User: The target is a CYTH domain-containing protein from Cyanophyceae.

Target sequence: MLQRKSTPLILPEENKFPDCLTMELKVEPVSTGIFSSRDREQLKLYLTIQFNEQWVQMLLGRVRFGLKGGELRLRLKNGKIPLEARNFSGSFDPDVEKQRKQQESKENHSKVEASWDKNQPGVKANHGEKNTGGTTDGFQFIDYQITTKGSEETPAWVFEVKTGQPVFKGLLKEVELGTIDVMAKPCYIEATFEVFKPDVHVTGAEGLWSPEISREERVVLDRKIALLILEHQLKPYLSKVVLKYD

Starting minibinder sequence: RRRRLRRKRRLLKRLMRHLRKWFKQMKEKLEKENTEASKEKLKELEEIKKKVKEEFREEMEELEEEMRR

Co-folded model of the target and the binder:
């Protein structure tokens, strides 16, 4: 069964902070029907990505962080994703957006919005009603934006949590990123998730300082030390996946 | 307001004092381990320390110029 034609080869995944971010890719060949007249082989590309908070151990104590943004970047070799064949963009309120996006994807571009309540814990609208109105410990993907950019060989998706929202939490399972035109074999698909300092949000810290430090001082110091220590580890990416389609 | 600026200056000075203590404690711990890994971490720690000093100096200079207004 697994011996079918052109099985993609997935190289070992690199997830530097696996509690904070894990990323997986999947491709499926597009079936050619009688009314399909495509000359080239095409692949549907799916992303599974999970966000949460990550504790990082230091010599004195530990810090916890999550992400308020980042960039999924693809680098294709011997393949491309035409602009009209890209998916997974827009602004989302999961309760309303799921129903609306299913309607729109039938007409314009394919877009999949999974039910956060049924598939993964912690993915639900934050209207301030159900979970104490807190944005720090029960937050779900309620107000975020994903936009696309880049060339057909180097497309990218920019993730942003809207101002005033907590960090990303939850799972987006097998979301369709787009359709790849295979130009030659082997076709390589490299995905990286890259962040910058403003994308990183410190959500907690323990044991870094003596008890005499004021709460105001502690908040500033926790962030400054966490970002300085993480700076080297954030580059060049937090996660990388490579697929080879032969 | 000048009162806000003086409070910010005092905060920056206290933050730098705490950071110096933290760097000293980290350095002492890494020196006790005395491994090849800890020696590399010491080099990284010194580079971070340099960066922090420069950032703090720039913030203080900026604040002092604003206070002279």
């Amino acid at each position: 069964m697994l011996q079918r034609k052109s099985t993609p080869l997935i190289l070992p995944e690199e997830n530097k902070f696996p509690d904070c971010l894990t990323m997986e890719l999947k491709v499926e060949p597009v079936s050619t029907g009688i009314f399909s007249s495509r000359d080239r082989e095409q692949l549907k590309l799916y992303l599974t990505i999970q966000f949460n908070e990550q504790w990082v151990q230091m010599l004195l104590g530990r810090v916890r962080f999550g992400l308020k943004g980042g960039e999924l970047r693809l680098r294709l070799k011997n393949g491309k994703i035409p602009l009209e064949a890209r998916n997974f963009s827009g602004s989302f309120d999961p309760d309303v957006e799921k129903q609306r996006k299913q309607q729109e994807s039938k007409e314009n571009h394919s877009k999949v919005e999974a039910s956060w309540d049924k598939n993964q814990p912690g993915v639900k609208a934050n209207h301030g009603e159900k979970n104490t109105g807190g944005t720090t410990d029960g937050f779900q993907f309620i107000d975020y934006q994903i936009t696309t950019k880049g060339s057909e060989e180097t497309p990218a998706w920019v993730f942003e949590v809207k101002t005033g929202q907590p960090v990303f939490k939850g799972l987006l399972k097998e979301v369709e990123l787009g359709t790849i035109d295979v130009m030659a074999k082997p076709c390589y698909i490299e995905a990286t998730f890259e962040v910058f300092k403003p994308d990183v949000h410190v959500t907690g810290a323990e044991g870094l300082w003596s008890p005499e430090i004021s709460r105001e001082e502690r908040v500033v110091l926790d962030r400054k030390i966490a970002l300085l220590i993480l700076e080297h580890q954030l580059k060049p990416y937090l996660s990388k996946v490579v697929l080879k389609y032969d | 307001r000048r009162r806000r600026l003086r409070r910010k200056r005092r905060l920056l000075k206290r933050l730098m004092r705490h950071l110096r203590k933290w760097f000293k404690q980290m350095k002492e711990k890494l020196e006790k381990e005395n491994t090849e890994a800890s020696k590399e971490k010491l080099k990284e720690l010194e580079e971070i320390k340099k960066k922090v000093k420069e950032e703090f100096r720039e913030e203080m200079e900026e604040l002092e110029e604003e206070m002279r207004r």

Advisor: Every structure and binding outcome here is a computed prediction, not a measurement.

User: What does Arg14Leu, in the binder's first helix, do?

Advisor: Computed binding goes down, so the starting design stays. Arg14 forms a salt bridge with the target's Glu217, which neutral leucine cannot make. Losing that charge pair is a plausible cause, though the mutant cannot be placed reliably enough to read its contacts.

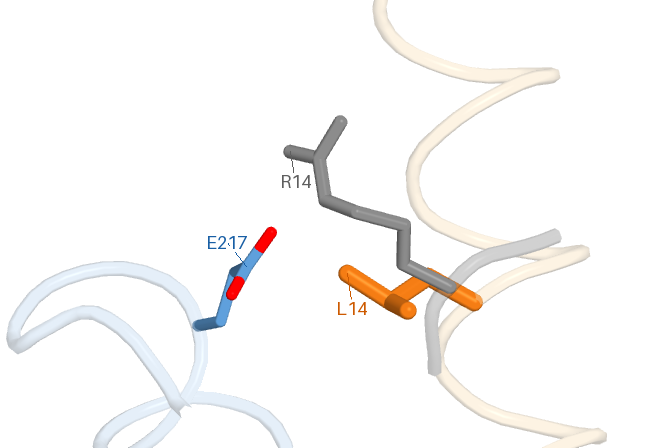
Arg14Leu is shown near the target's Glu217, with the old side chain gray, the new one orange and target residues blue. Each close-up shows one of several predicted models, with close polar atoms joined by dashes; the discussion ignores those that don't recur across predictions.

User: What about Leu11Phe, one turn earlier?

Advisor: Computed binding goes up sharply, making this the best design so far. Leu11 only grazes the target's Glu216 and Glu217, whereas phenylalanine rests against both and reaches Val220. The larger ring probably covers nonpolar surface, including the glutamates' carbon stems, that leucine leaves open. The gain comes despite a lost salt bridge between binder Glu59 and target Lys224.

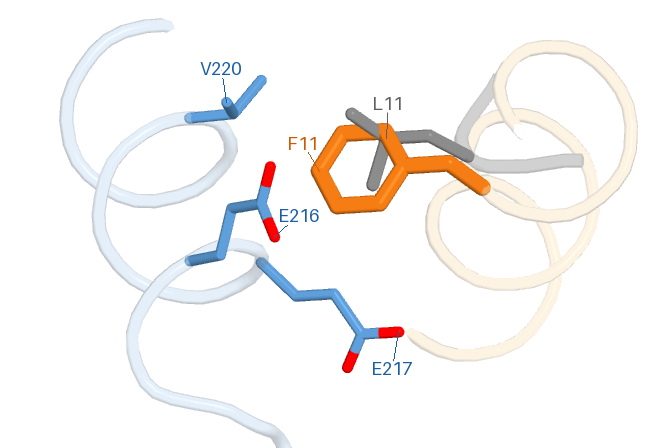
Leu11Phe is shown with the target's Glu216, Glu217 and Val220.

User: With Phe11 in place, how does Leu15Phe/Leu19Arg/Lys21Val/Leu30Met fare?

Advisor: Computed binding drops a long way, and the set is discarded. Before the change, Leu15 lies against the target's Glu217, Val220 and Leu221, and Leu19 against its Trp209, Leu221 and Ile225. Lys21 pairs with target Glu212, and Leu30 touches target Leu59. The mutant has no dependable placement. Arginine in the oily setting of position 19 is a suspect, but this step cannot separate the mutations.

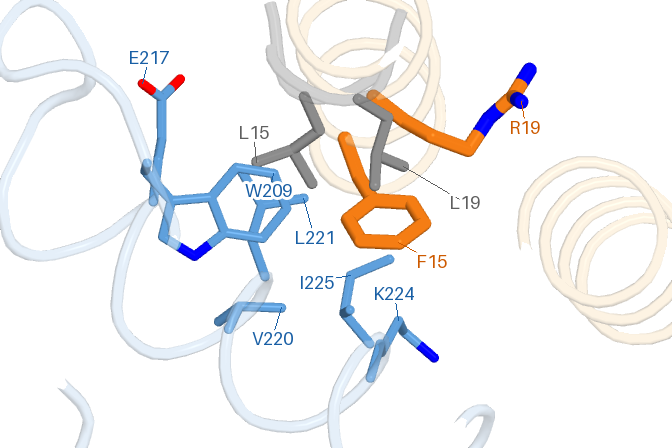
Leu15Phe and Leu19Arg are shown with the target's Trp209, Glu217, Val220, Leu221, Lys224 and Ile225.

User: And Val52Ala, in the second helix?

Advisor: It brings a large rise in computed binding and joins Phe11 in the best design so far. Valine presses against the target's Leu228, which alanine just brushes. Elsewhere, binder Trp22 gains contact with target Leu60 and a hydrogen bond to its backbone, while binder Leu19 loses target Leu221 and binder Lys29 loses its hydrogen bond to target Leu59. The smaller, helix-friendly residue may let the binder settle into a better fit.

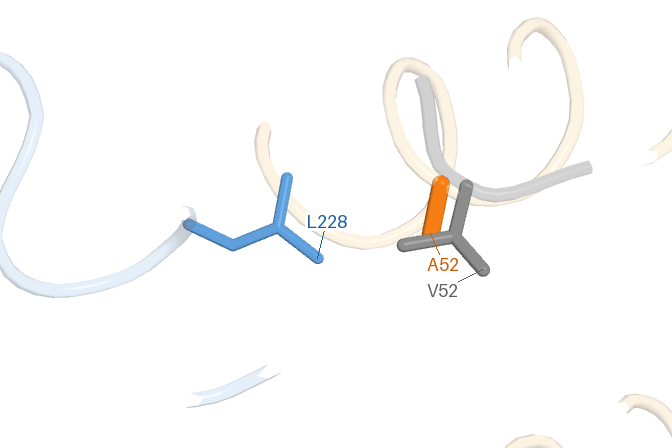
Val52Ala is shown beside the target's Leu228.

User: What happens with Leu30Asp, late in the first helix?

Advisor: Computed binding goes down, so Leu30 stays. Both side chains touch the target's Leu59, and binder Lys29 even regains its hydrogen bond to that residue's backbone. The contacts alone do not explain the loss. Aspartate may be a poor neighbor for leucine because of its charge, and it also tends to destabilize helices.

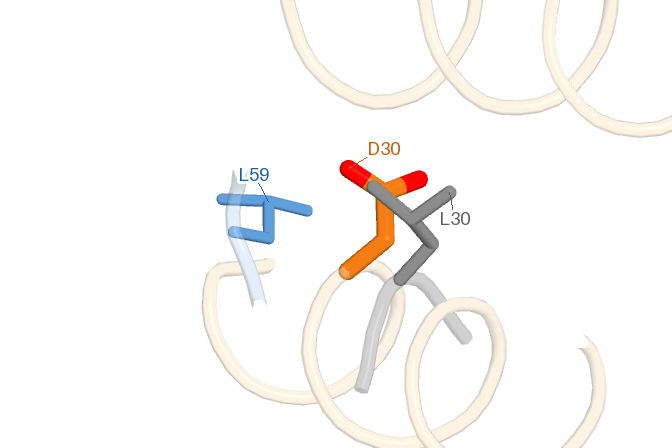
Leu30Asp is shown beside the target's Leu59.

User: How about Arg14His/Leu15Glu/Leu30Tyr/Glu33Asp?

Advisor: The fall in computed binding is steep, and none is kept. His14 touches the target's Glu217 without arginine's salt bridge. Glu15 pairs with target Lys224 and still meets Leu221, but gives up Glu217 and Val220. Tyr30 keeps contact with target Leu59, while Asp33 loses glutamate's faint touch there. Binder His18 and Trp22 also lose their hydrogen bonds to the target. The new salt bridge apparently cannot offset these combined losses.

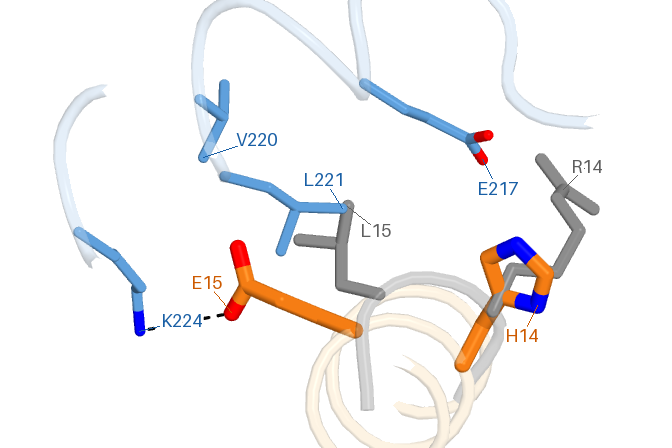
Leu15Glu and Arg14His are shown with the target's Glu217, Val220, Leu221 and Lys224.

User: What does Arg6Glu/Met26Ala/Lys29Ala/Phe56Leu do?

Advisor: Computed binding holds about level, and the best design so far is unchanged. Position 6 has no lasting target contact either way. Ala26 and Ala29 largely give up the contacts that methionine and lysine make with the target's Leu59 and Leu60, while Leu56 meets target Lys224 as phenylalanine does. Binder Leu19 and Leu45 pick up target Leu221 and Leu59, respectively, which may compensate.

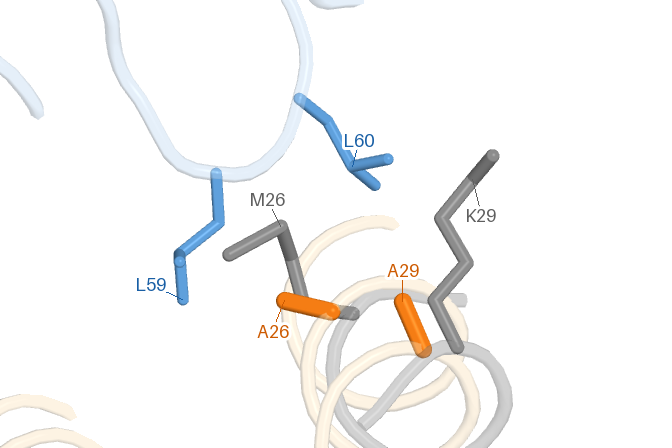
Met26Ala and Lys29Ala are shown with the target's Leu59 and Leu60.

User: What about Trp22Leu, midway along the first helix?

Advisor: There is little change in computed binding, and Trp22 stays. Leucine keeps the target's Leu60, Leu208, Trp209 and Ile225, but loses Met58, Ile229 and the hydrogen bond to Leu60's backbone. Binder Phe23 now reaches target Ile225, and binder Lys29 hydrogen-bonds to target Leu59's backbone. This nonpolar pocket seems to accept a smaller hydrophobic residue, perhaps with help from neighbors.

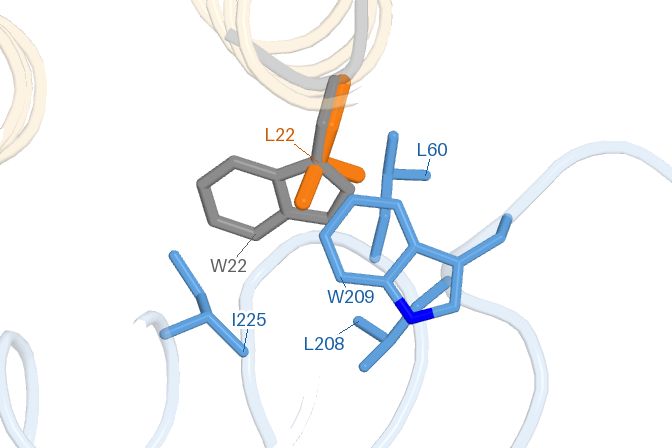
Trp22Leu is shown with the target's Leu60, Leu208, Trp209 and Ile225, with the old binder laid onto the new pose.

User: And His18Lys?

Advisor: Computed binding goes down heavily, so histidine is retained. His18 nestles against the target's Ile213 and Leu221 and hydrogen-bonds to Glu217. Lysine makes a salt bridge with Glu217 but leaves both hydrophobic residues. Binder Leu19 also loses target Trp209, and binder Trp22 loses its hydrogen bond. The compact ring's fit appears to be worth more here than a charge pair.

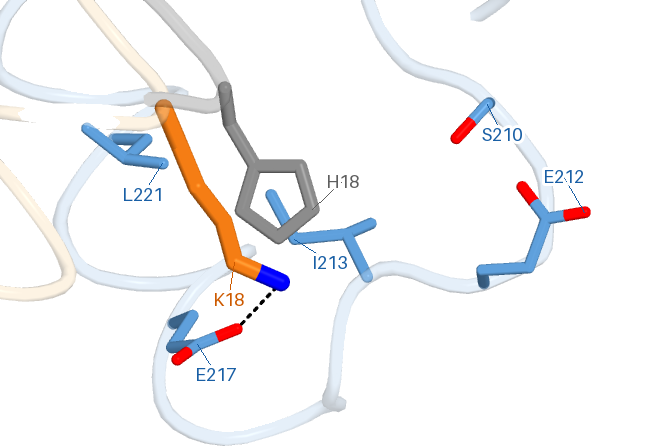
His18Lys is shown with the target's Ser210, Glu212, Ile213, Glu217 and Leu221.

User: How does Phe11Trp/Leu15Val/Leu30Arg/Glu55Val turn out?

Advisor: Computed binding ends up far lower, and the set is dropped. It alters the contacts of Phe11 and Leu15 around the target's Val220, that of Leu30 with target Leu59, and Glu55's salt bridge with target Lys224. The mutant's position is too uncertain to show what replaces them. Tryptophan could be too bulky, or arginine unsuited to a leucine neighbor, but neither is tested alone.

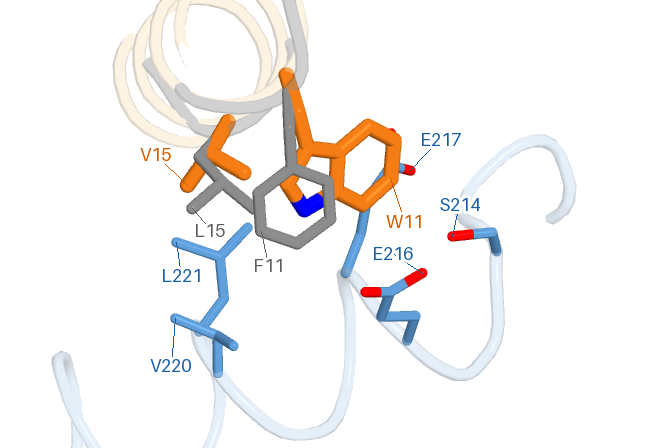
Phe11Trp and Leu15Val are shown with the target's Ser214, Glu216, Glu217, Val220 and Leu221, with the variant laid onto the earlier design's pose.

User: What about Leu15Val/Met16Gln/Met26Gly/Lys51Arg?

Advisor: Computed binding goes up, and all four are carried into the best design so far. Val15 keeps the target's Val220 and Leu221, trading Glu217 for Lys224. Position 16 stays off the interface, and Gly26 only skims target Leu59 and Leu60, leaving methionine's space open as binder Trp22 reaches Leu59.

Arg51 keeps lysine's salt bridge with target Glu231, adds hydrogen bonds to target His232 and the backbone of Leu228, and avoids lysine's close approach to the like-charged target Lys197. Arginine's broad, hydrogen-donating tip suits such a site, although the credit belongs to the set as a whole.

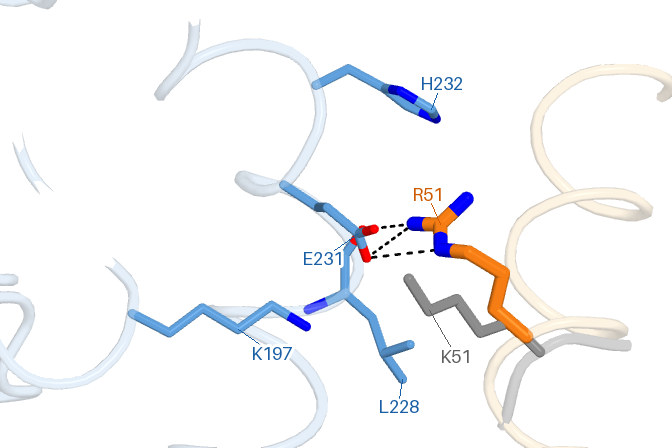
Lys51Arg is shown with the target's Lys197, Leu228, Glu231 and His232.

User: From that design, what does Glu44His do?

Advisor: Computed binding hardly moves, and Glu44 stays. Neither side chain at this second-helix position makes lasting contact with the target, which probably explains the indifference.

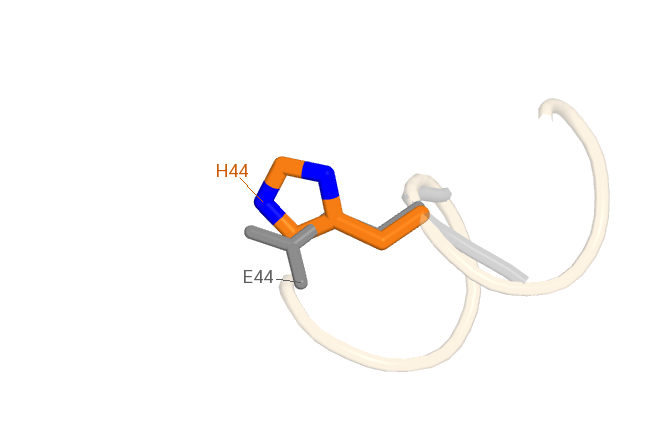
Glu44His is shown, with no target residue close enough to draw.

User: And Gly26His?

Advisor: Down goes computed binding, so glycine remains. Histidine makes fuller contact with the target's Leu59 and Leu60 and hydrogen-bonds to Leu60's backbone. However, binder Trp22 loses its own bond to that backbone and its contact with Leu59, and binder Leu19 loses target Ile225. The ring seems to compete with Trp22 for the target loop, gaining contacts at its neighbors' expense.

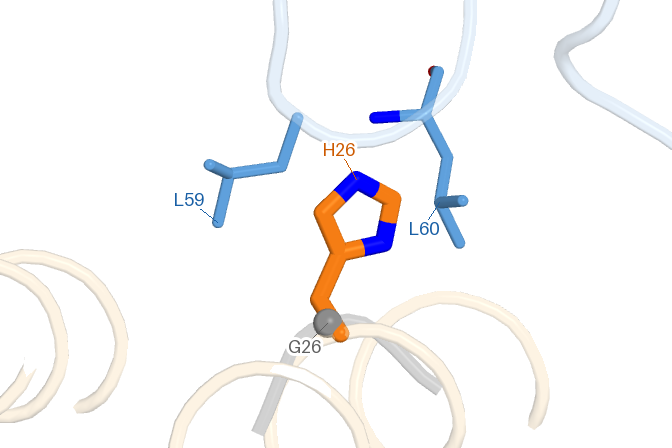
Gly26His is shown with the target's Leu59 and Leu60.

User: What comes of Phe11Ile/Arg14Phe/Leu30Thr/Arg51Gln?

Advisor: Computed binding falls greatly, and the set is rejected. Ile11 loses phenylalanine's hold on the target's Glu216, Glu217 and Val220. Phe14 lies against target Glu217 and Leu221 but cannot form a salt bridge, and Thr30 scarcely reaches target Leu59. Gln51 reduces arginine's network to a hydrogen bond with target Glu231. With several regions disturbed together, no single mutation can take the blame.

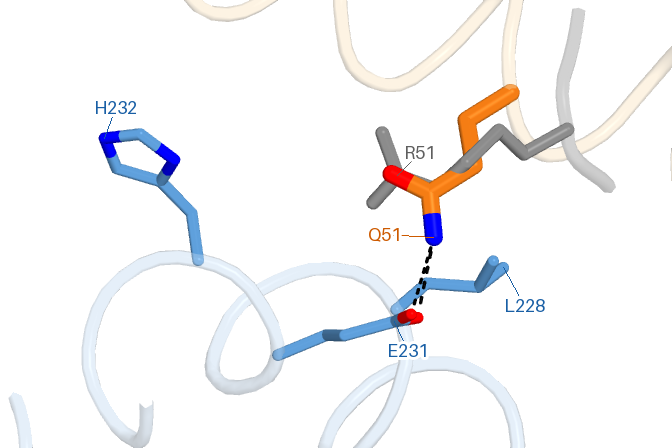
Arg51Gln is shown with the target's Leu228, Glu231 and His232.

User: What does Ala52Gly do?

Advisor: Computed binding is about the same, and Ala52 is kept. In the best design so far, alanine rests against the target's Leu228, and glycine makes only glancing contact. Together with the valine result, this suggests that small size matters more here than the contact itself.

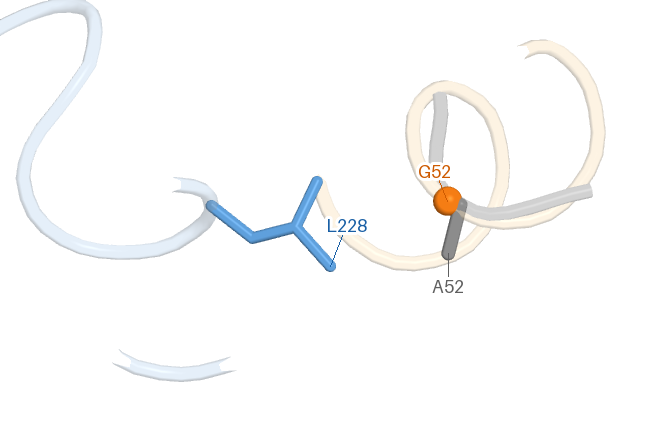
Ala52Gly is shown beside the target's Leu228.

User: How about Gln25Arg, in the first helix?

Advisor: It leaves computed binding essentially unchanged and is not adopted. Glutamine just brushes the target's Leu60, while arginine lies against it and hydrogen-bonds to the backbone of target Leu208. The cost of holding a long, flexible side chain still may cancel the benefit.

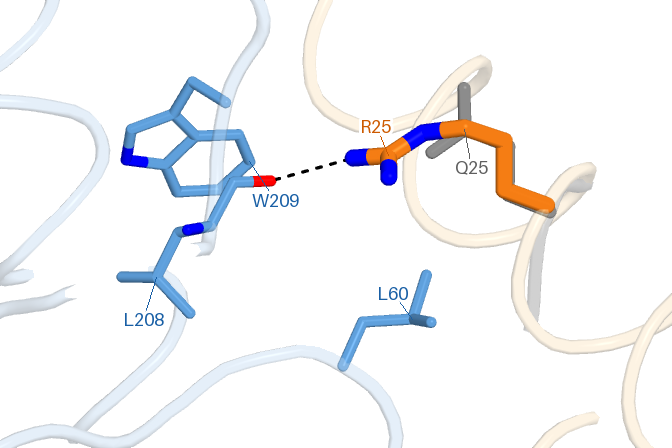
Gln25Arg is shown with the target's Leu60, Leu208 and Trp209.

User: And Asn34Gly, in the loop between the binder's helices?

Advisor: Computed binding stays roughly where it is, so Asn34 remains. Neither residue has a persistent target contact, and the loop appears to tolerate glycine's flexibility.

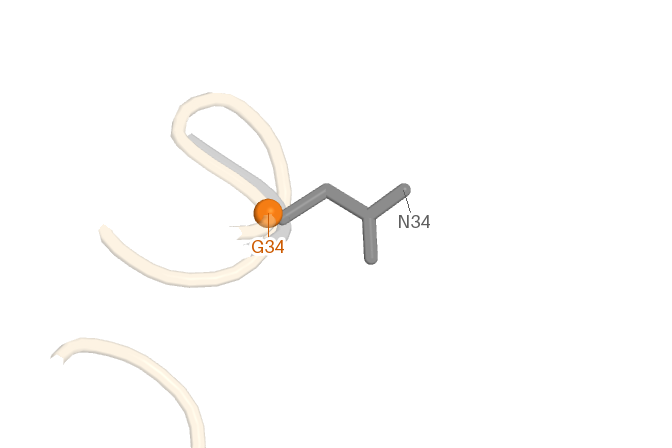
Asn34Gly is shown, with no target residue near enough to draw.

User: What about Gln25Arg/Lys27Arg/Glu55Met/Glu61Asp?

Advisor: No clear shift in computed binding results, and the set is not kept. Arg25 again reaches the target's Leu60 and Leu208, while positions 27 and 61 stay off the interface. Glu55 pairs with target Lys197 but sits near the like-charged target Glu231. Methionine removes both effects and leans on target Lys224, plausibly an even trade.

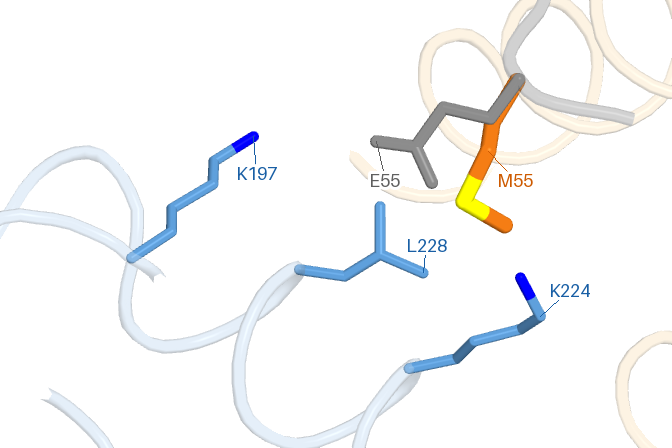
Glu55Met is shown with the target's Lys197, Lys224 and Leu228.

User: Which design is best overall?

Advisor: It is the one carrying Leu11Phe/Leu15Val/Met16Gln/Met26Gly/Lys51Arg/Val52Ala. Its computed binding is far above the starting design's, and its interface is predicted with confidence.

Final sequence: RRRRLRRKRRFLKRVQRHLRKWFKQGKEKLEKENTEASKEKLKELEEIKKRAKEEFREEMEELEEEMRR

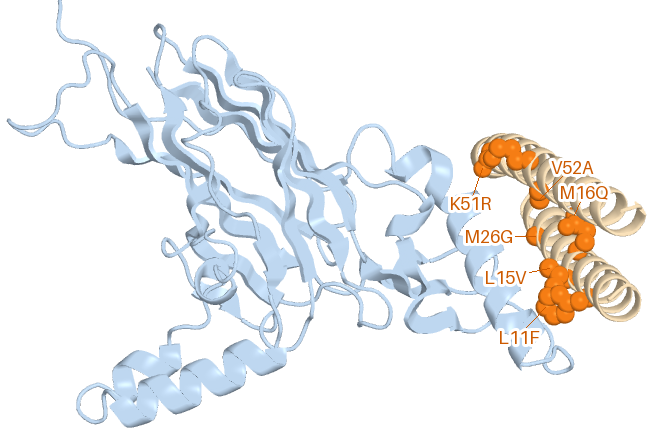
The final complex is shown with the target pale blue, the binder pale orange and side chains that differ from the start as orange spheres.

User: What does this target want from a binder?

Advisor: The predictions favor a largely nonpolar face on the binder's first helix. Phe11 covers the target's Glu216, Glu217 and Val220, and Val15 and Leu19 continue along target Leu221 and Ile225. Binder position 22 takes tryptophan or leucine in the pocket by target Leu60, Leu208 and Trp209, and binder Leu30 covers target Leu59.

Among polar residues, they favor binder Arg14 pairing with target Glu217, and the ring of binder His18 against target Ile213 and Leu221. On the second helix, Arg51 fits target Glu231 and His232, though its benefit is only seen alongside other mutations. Binder position 52 is best kept small, as alanine or glycine, opposite target Leu228.

The substitutions to avoid in the binder are leucine at 14, lysine at 18, histidine at 26, aspartate at 30 and valine at 52. Charges at 15 or 19 are suspect too, but appear only in combinations. Above all, the predictions disfavor gaining a salt bridge or hydrogen bond at the cost of the surrounding nonpolar fit.